# Shaping a minibinder for a lasso peptide biosynthesis B2 protein

The surface this binder covers is a hydrophobic patch of strands, bordered by a proline-rich loop and several arginines. It belongs to a lasso peptide biosynthesis B2 protein from Actinomadura. All structures and binding outcomes here are computer predictions, not measurements.

Target sequence: MNPRIRARLAAAGGAALARLRPHTIRAVLSLLRAGARPARRHEAEALCEDVLAVSLRAHGHAACLRRSLAVVLLGRMRGVWPTWCVGVLLAPPFTAHAWVEAEDAMVGERIDARFYGRLIRVAPSGDPASPRTCGRPAKRRGAHRRPCPSDSGGRAMRPRRPDGLR

The starting design is a helical minibinder of 75 residues: MSKEEREKNYRELLEFIKLAAEDEGGGDEEDVKKFVREISEEYLEKFSEKSREEAKETLKDLLEFIEDDKYFEYF

Predicted structure:
């Protein structure tokens, strides 16, 4: 397949994925990363360049979500996976930003990573489990039975509406 | 930025924040507000006094949006 056609398909796929809810995006990427090896930095840089070379819509800060998704899709077609990240710009108005990383470094962005807080990561398959700092386990079901220091003002973890509407 | 654009940006951001909070065992409104406050406190230390006041206004606006938009009631 022509390399430019592959990059165009990835750009179209990224634009389509960008229309989905974040939970769905993460689920799809978690499946797609299977069988790909971690991208090296120069590979991730080439992916970014190739996406930008075929898509005008992938340029600029506002296109960050579709651009980052196109990069990981193209990477998957080449058998590699850069880590896909979403975070928050730690400056008003606190906007979301999406990017890719390789070898623990942000790739293809002209921003200082210090100003971003990571929220979501989809790393290559086989990454170590997240460290359990501050006693936060990966399990969710057990949160009901764990008294928290802040529960003096809180309640049992059950969903409900704060304003009382049904 | 218009009110509609600001609210759209907040909803998009909150979906990612909620997803991140769920990974750590929580994702209700109080967990999201705590996360927003913690990030904002670290961020505020990096700014000049004037910029810090603007950031405090934006933080208040985001927290009020969380409470008023009823984003969490649709569950």
């Amino acid at each position: 397949m022509n390399p430019r056609i592959r990059a165009r398909l990835a750009a179209a796929g990224g634009a389509a994925l960008a229309r989905l809810r974040p939970h769905t995006i993460r689920a799809v990427l978690s499946l797609l990363r299977a069988g790909a090896r971690p991208a090296r930095r120069h590979e991730a840089e080439a992916l970014c360049e190739d996406v930008l070379a075929v898509s005008l819509r992938a340029h600029g800060h506002a296109a960050c979500l579709r651009r980052s998704l196109a990069v990981v899709l193209l990477g998957r077609m080449r058998g590699v996976w850069p880590t896909w990240c979403v975070g928050v710009l730690l400056a008003p108005p606190f906007t979301a930003h999406a990017w890719v990383e390789a070898e623990d470094a942000m790739v293809g962005e002209r921003i200082d990573a210090r100003f971003y807080g990571r929220l979501i990561r989809v790393a290559p398959s086989g990454d170590p489990a997240s460290p359990r700092t501050c006693g936060r386990p990966a399990k969710r079901r057990g949160a009901h039975r764990r008294p928290c220091p802040s529960d003096s003002g809180g309640r049992a973890m059950r969903p409900r509406r704060p304003d009382g509407l049904r | 930025m218009s009110k509609e654009e600001r609210e759209k940006n907040y909803r998009e951001l909150l979906e990612f924040i909620k997803l991140a909070a769920e990974d750590e065992g929580g994702g209700d409104e109080e967990d999201v507000k705590k996360f927003v406050r913690e990030i904002s406190e670290e961020y505020l230390e990096k700014f000049s006094e004037k910029s810090r006041e603007e950031a405090k206004e934006t933080l208040k606006d985001l927290l009020e949006f969380i409470e008023d938009d009823k984003y969490f009631e649709y569950f």

Each round tests a substitution on the template, meaning the best design so far, and is judged against it. Substituted residues always belong to the binder.

## Round 1: Glu22→Ser

Q: Glu22, in helix 1, has no lasting contact with the target. What happens with a small, neutral serine?

A: Predicted binding is weaker, and the template stands. The variant cannot be placed reliably on the target, so contacts offer no explanation.

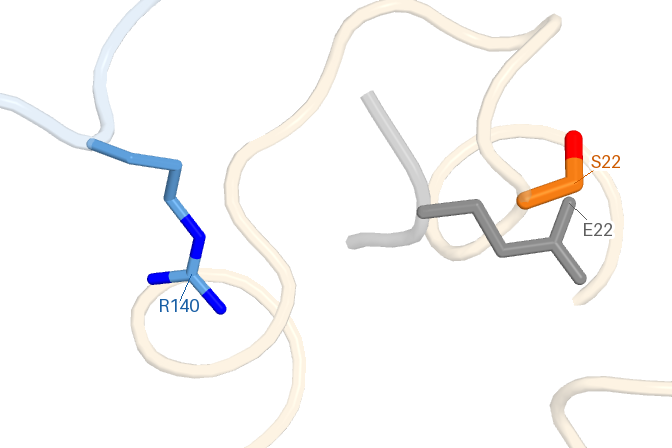
Glu22→Ser, with the old side chain in gray, the new one in orange and target Arg140 in blue. Throughout, dashed lines are the polar contacts of just the one model drawn; only those that persist from model to model count as bonds in the text.

## Round 2: Lys46→Arg

Q: Lys46, in helix 2, hydrogen-bonds to the backbone of target Arg114. How does arginine compare?

A: The modelled interface improves greatly, and Arg46 joins the template. It lies against target Leu90 and Phe115. The binder repositions, bringing its Ile39 onto target Val88 while its Leu13 and Thr58 leave target Phe94. Arginine's broad, flat tip probably offers more packing surface for the same charge.

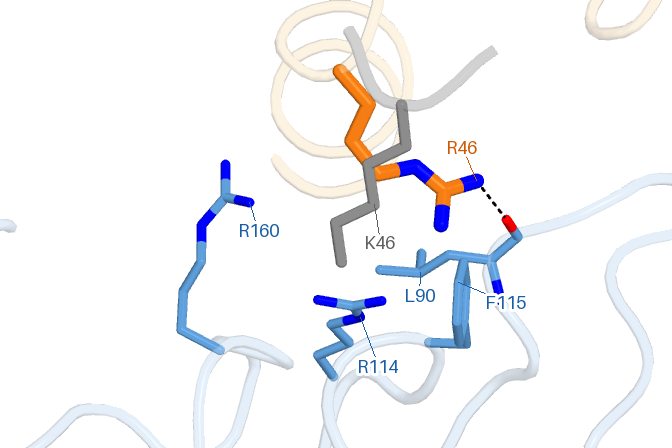
Lys46→Arg with target Leu90, Arg114 and Phe115.

## Round 3: Tyr43→Leu

Q: Tyr43, in helix 2, rests along the target loop at Leu90, Ala91, Pro92 and Phe94. What does leucine do here?

A: Predicted binding is far weaker, so tyrosine stays. In a shifted complex, Leu43 touches target Leu90 and Gly117 but misses the rest of the loop. It seems too short to replace the ring.

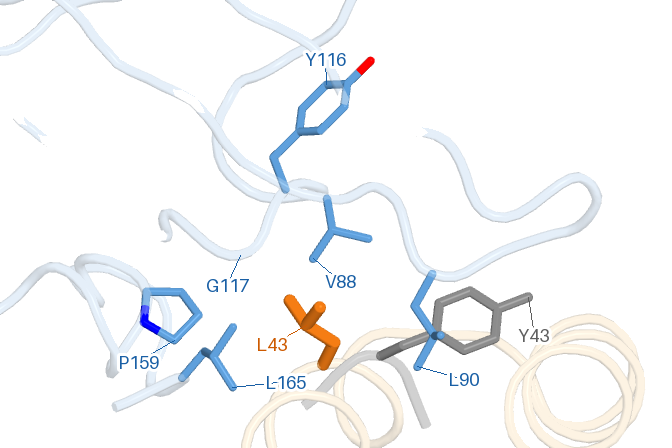
Tyr43→Leu, the old binder overlaid on the new pose, with target Val88, Leu90 and Gly117.

## Round 4: Leu59→Tyr

Q: Leu59, in helix 3, leans on target Phe94. How does an aromatic partner fare?

A: The modelled interface deteriorates, and leucine is retained. Tyr59 meets the same phenylalanine and the binder moves, suggesting that the added bulk must be accommodated without any new contact in return.

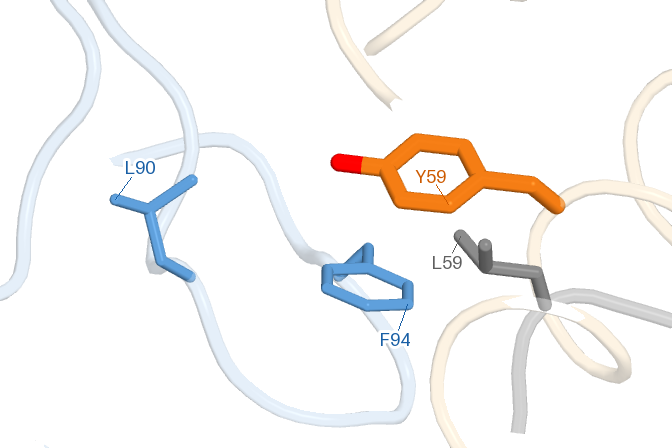
Leu59→Tyr, the old binder overlaid on the new pose, with target Leu90 and Phe94.

## Round 5: Ser51→Asp

Q: Ser51, in helix 3, makes no consistent target contact. What follows from placing a negative charge there?

A: Predicted binding is stronger, and Asp51 is carried forward. It has no steady partner either, but the binder resettles: its Glu24 forms a salt bridge with target Arg136, its Glu15 lies against target Arg21, and its Phe16 reaches target Ile120. The effect looks indirect, perhaps through helix stability or attraction to an arginine-rich target.

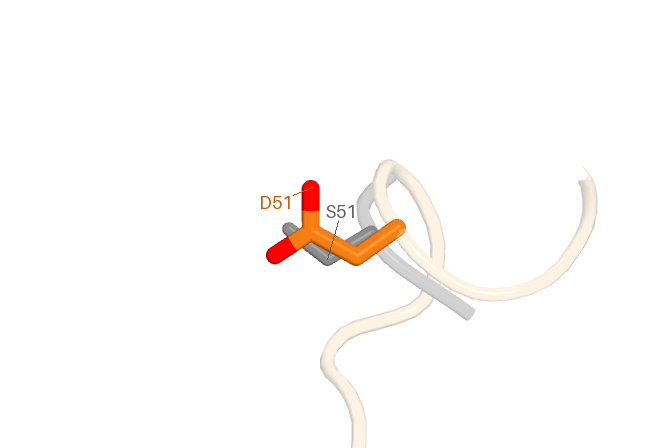
Ser51→Asp, with no target residue near enough to draw.

## Round 6: Phe16→Trp

Q: Phe16, in helix 1, sits among target Pro22, Val86 and Ile120. What does a larger ring bring?

A: Predicted binding is about the same, and the template keeps phenylalanine. Trp16 additionally reaches target Ile25, Leu65 and Trp84, but the binder moves and its Glu15 loses packing with target Arg21. The gains and costs may cancel.

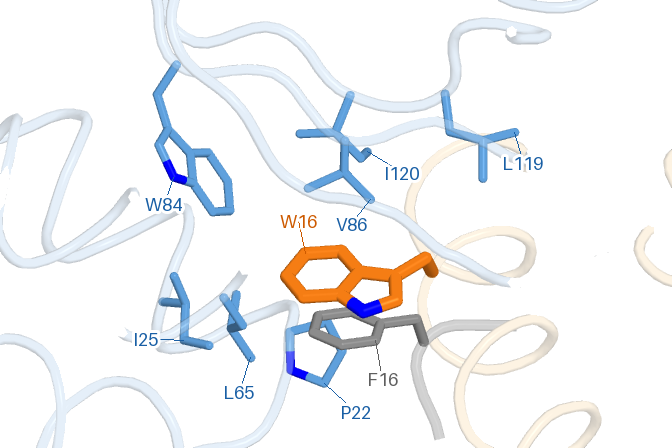
Phe16→Trp with target Pro22, Ile25, Leu65, Trp84, Val86 and Ile120.

## Round 7: Leu13→Ile

Q: Leu13, in helix 1, contacts target Val88 and Ala96. How does its isomer behave?

A: The modelled interface deteriorates sharply, so Leu13 remains. Ile13 keeps those partners and adds target Thr95, yet binder Ile39 comes off target Val88. Branching closer to the backbone may nudge the helices out of position.

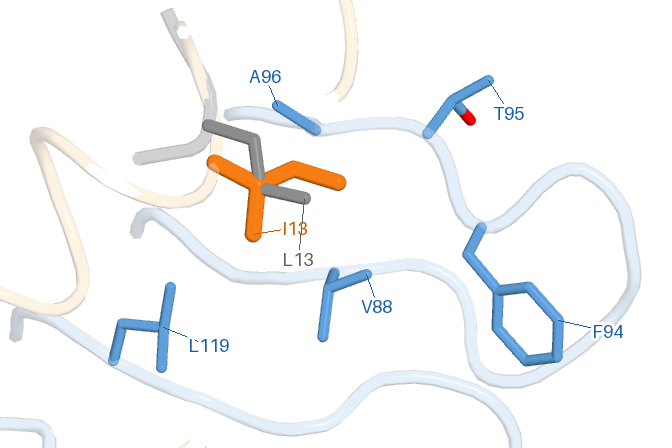
Leu13→Ile with target Val88, Thr95 and Ala96.

## Round 8: Thr58→Glu

Q: Thr58, in helix 3, touches target Pro92. What if it becomes longer and acidic?

A: Little changes in predicted binding, and threonine stays. Glu58 still meets Pro92, though binder Glu15 loses packing against target Arg21. The proline contact apparently works with either side chain.

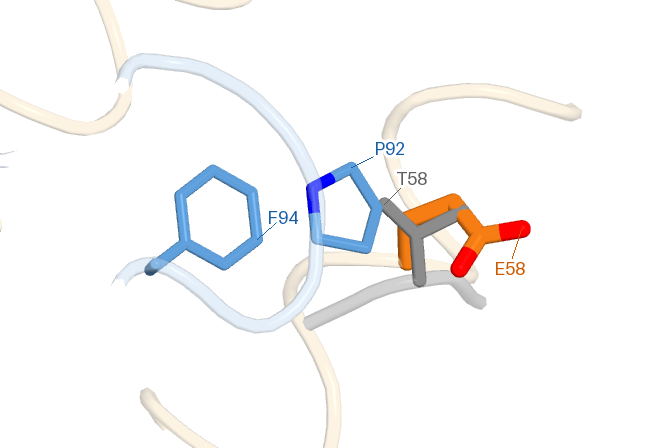
Thr58→Glu with target Pro92 and Phe94.

## Round 9: Glu24→Lys

Q: Glu24, in helix 1, forms a salt bridge with target Arg136. What does reversing its charge do?

A: Predicted binding becomes much weaker, and the substitution is dropped. Lys24 puts a positive charge beside Arg136, and binder Phe35 also loses that arginine as the complex rearranges. Repulsion replacing attraction is the likely cause.

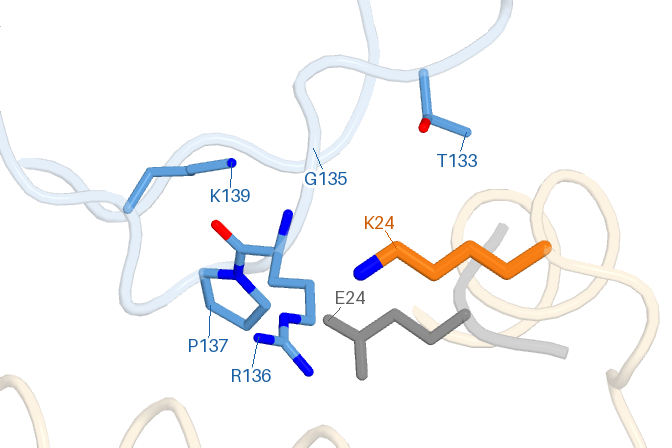
Glu24→Lys with target Gly135, Arg136 and Pro137.

## Round 10: Tyr43→Asn

Q: Tyr43 spans the target loop from Leu90 to Phe94. How does a small polar amide serve there?

A: The modelled interface deteriorates badly, leaving the template as it is. Asn43 holds only target Leu90, and the binder sits differently. Asparagine presumably lacks the broad surface needed to cover this nonpolar loop.

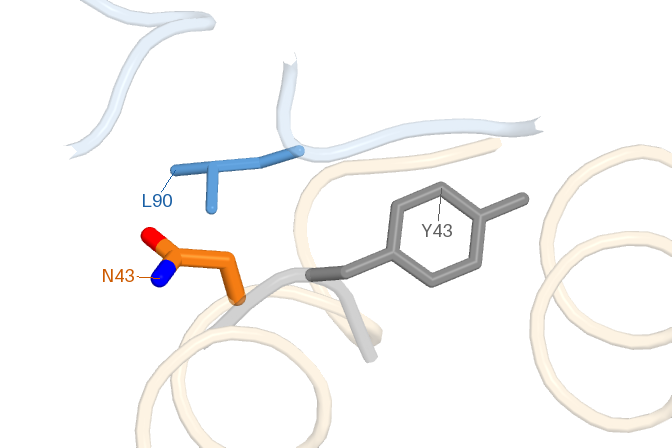
Tyr43→Asn, the old binder overlaid on the new pose, with target Leu90.

## Round 11: Ile39→Phe

Q: Ile39, in helix 2, rests on target Val88. What comes of a phenylalanine?

A: Predicted binding is far weaker, and isoleucine is kept. Phe39 adds target Leu90, Gly117 and Leu119, but binder Phe35 leaves target Arg136 and binder Glu42 leaves target Leu90. The ring may act as a wedge, gaining contacts at its neighbours' expense.

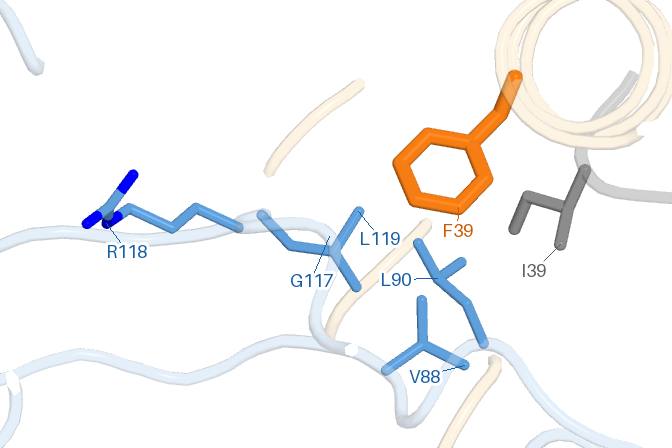
Ile39→Phe with target Val88, Leu90, Gly117 and Leu119.

## Round 12: Ile17→Tyr

Q: Ile17, in helix 1, meets target Leu119. How does tyrosine fare in its place?

A: The modelled interface deteriorates markedly, so Ile17 stays. Tyr17 still touches Leu119, while binder Phe16 and Ile39 lose target Ile120 and Val88, respectively. The ring is probably too bulky for this spot.

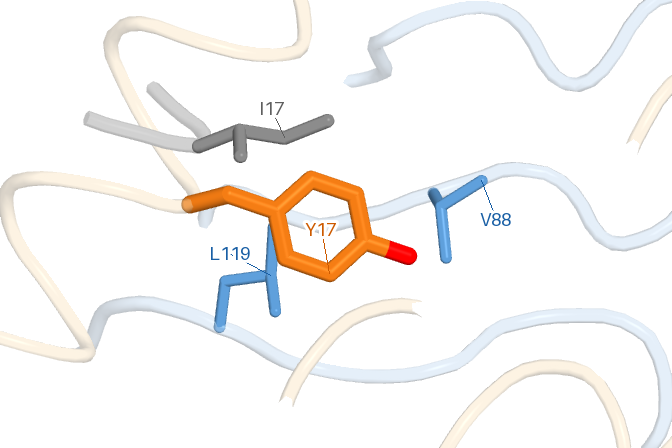
Ile17→Tyr with target Val88 and Leu119.

## Round 13: Asp23→Tyr

Q: Asp23, in helix 1, makes a salt bridge with target Arg26 and touches target Gly135. What does a neutral aromatic do?

A: Much weaker predicted binding follows, and aspartate remains. Tyr23 lies against Arg26 and hydrogen-bonds to it, but the charge pair is gone, as is the bridge from binder Glu15 to target Arg21. The new contacts appear unable to repay those losses.

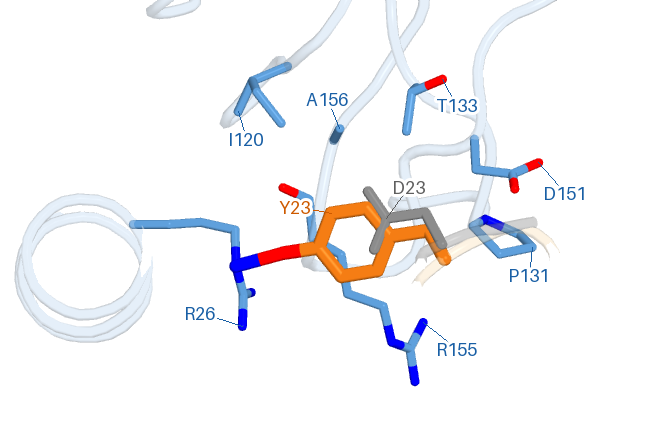
Asp23→Tyr, the old binder overlaid on the new pose, with target Arg26 and Ile120.

## Round 14: Glu22→Arg

Q: In the current template, Glu22 just grazes target His23. What happens with arginine?

A: The modelled interface deteriorates steeply, and glutamate is retained. Arg22 finds no stable partner, and binder Glu15 loses its salt bridge to target Arg21. Together with the milder setback from serine, this suggests that negative charge here helps at a distance.

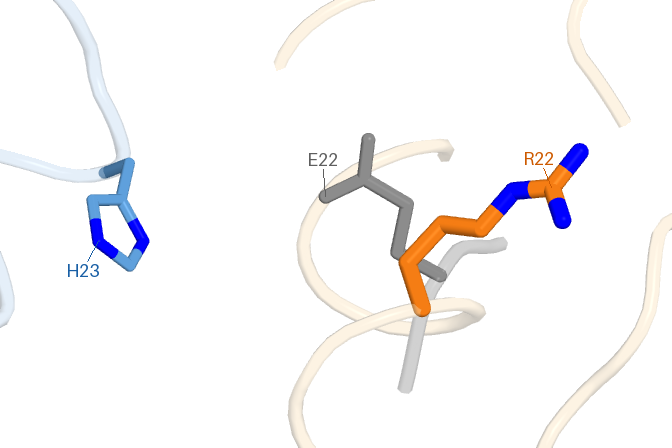
Glu22→Arg with target His23.

## Round 15: Tyr43→Met

Q: Tyr43 covers target Leu90, Ala91, Pro92 and Phe94. How does a long, flexible methionine compare?

A: Predicted binding is far weaker, so the template is unchanged. Met43 reaches only Leu90, and binder Leu62 loses target Phe94. As with leucine and asparagine, the missing ring seems to be the problem.

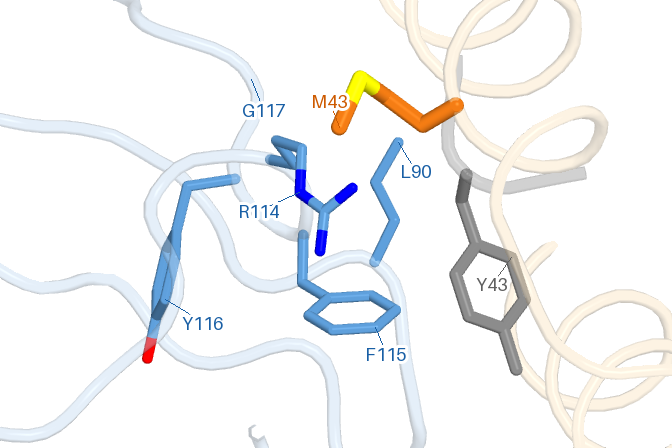
Tyr43→Met, the old binder overlaid on the new pose, with target Leu90, Phe115 and Gly117.

## Round 16: Phe35→Arg

Q: Phe35, in helix 2, lies against target Leu119 and Arg136. What is the effect of arginine here?

A: The modelled interface deteriorates severely, and Phe35 stays. Arg35 gives up that packing and sits near the positive Arg136. Lost hydrophobic contact and repulsion probably both contribute.

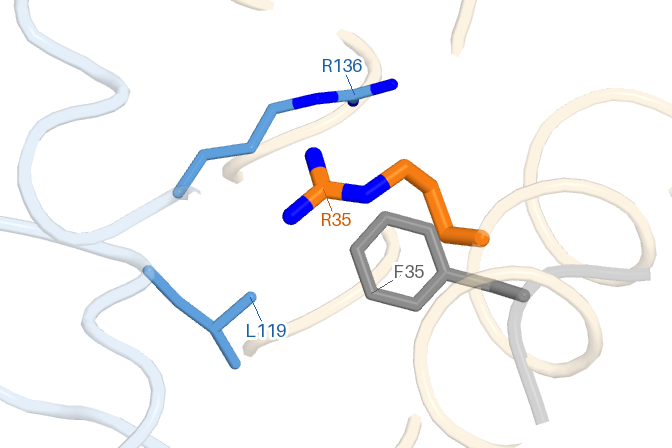
Phe35→Arg with target Leu119 and Arg136.

## Round 17: Ile17→Val

Q: Ile17 contacts target Leu119. What does trimming one carbon do?

A: Predicted binding holds about level, and the template keeps isoleucine. Val17 preserves the Leu119 contact, suggesting that a compact, branched side chain is enough.

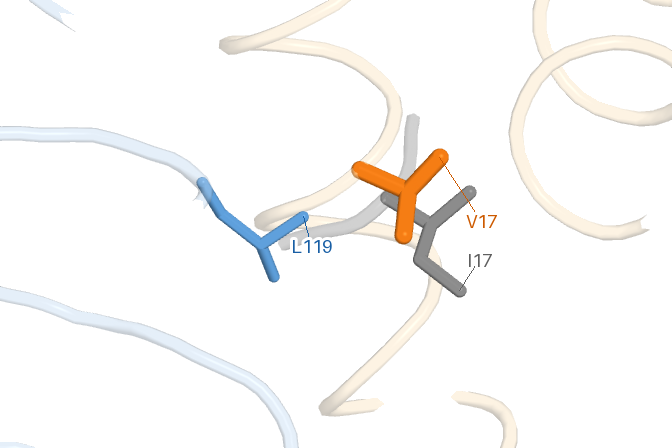
Ile17→Val with target Leu119.

## The resulting design: Lys46→Arg + Ser51→Asp

The best design carries Lys46→Arg + Ser51→Asp, and its predicted binding is far stronger than the starting design's, with a confidently modelled interface.

Final sequence: MSKEEREKNYRELLEFIKLAAEDEGGGDEEDVKKFVREISEEYLERFSEKDREEAKETLKDLLEFIEDDKYFEYF

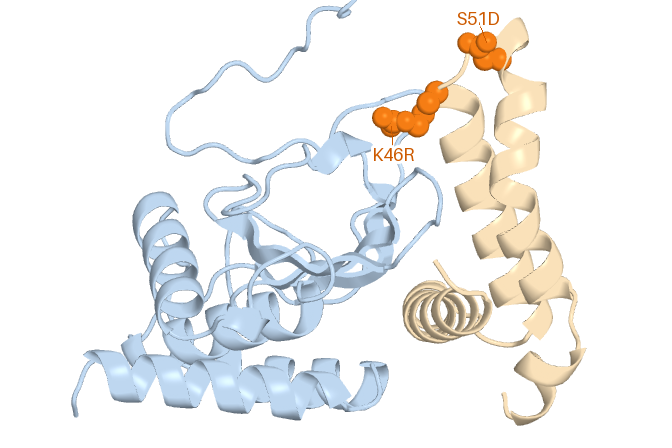
The final complex, with the target pale blue, the binder pale orange and the side chains from Lys46→Arg + Ser51→Asp as orange spheres.

## What this target wants from a binder

The predictions favor a closely fitted hydrophobic centre. Binder Leu13 and Ile39 cover target Val88, binder Ile17 and Phe35 cover target Leu119, and binder Phe16 sits among target Pro22, Val86 and Ile120. Tryptophan at 16 and valine at 17 are tolerated without clear gain.

Along the target's proline-rich loop, they favor tyrosine at binder position 43, where every replacement tried fares far worse, and arginine over lysine at 46. In the final model, Arg46 touches target Leu90 and hydrogen-bonds to the backbone of target Arg114. Position 58 accepts threonine or glutamate.

Around the edge, they favor acids. Binder Glu15, Asp23 and Glu24 pair with target Arg21, Arg26 and Arg136, respectively, while binder Glu22 and Asp51 seem to help with little or no direct contact.

The models argue against positive charge at binder positions 22, 24 and 35, tyrosine at 23, isoleucine at 13, and aromatic bulk at 17, 39 and 59. A side chain that touches more of the target can still weaken predicted binding, so check what its neighbours lose.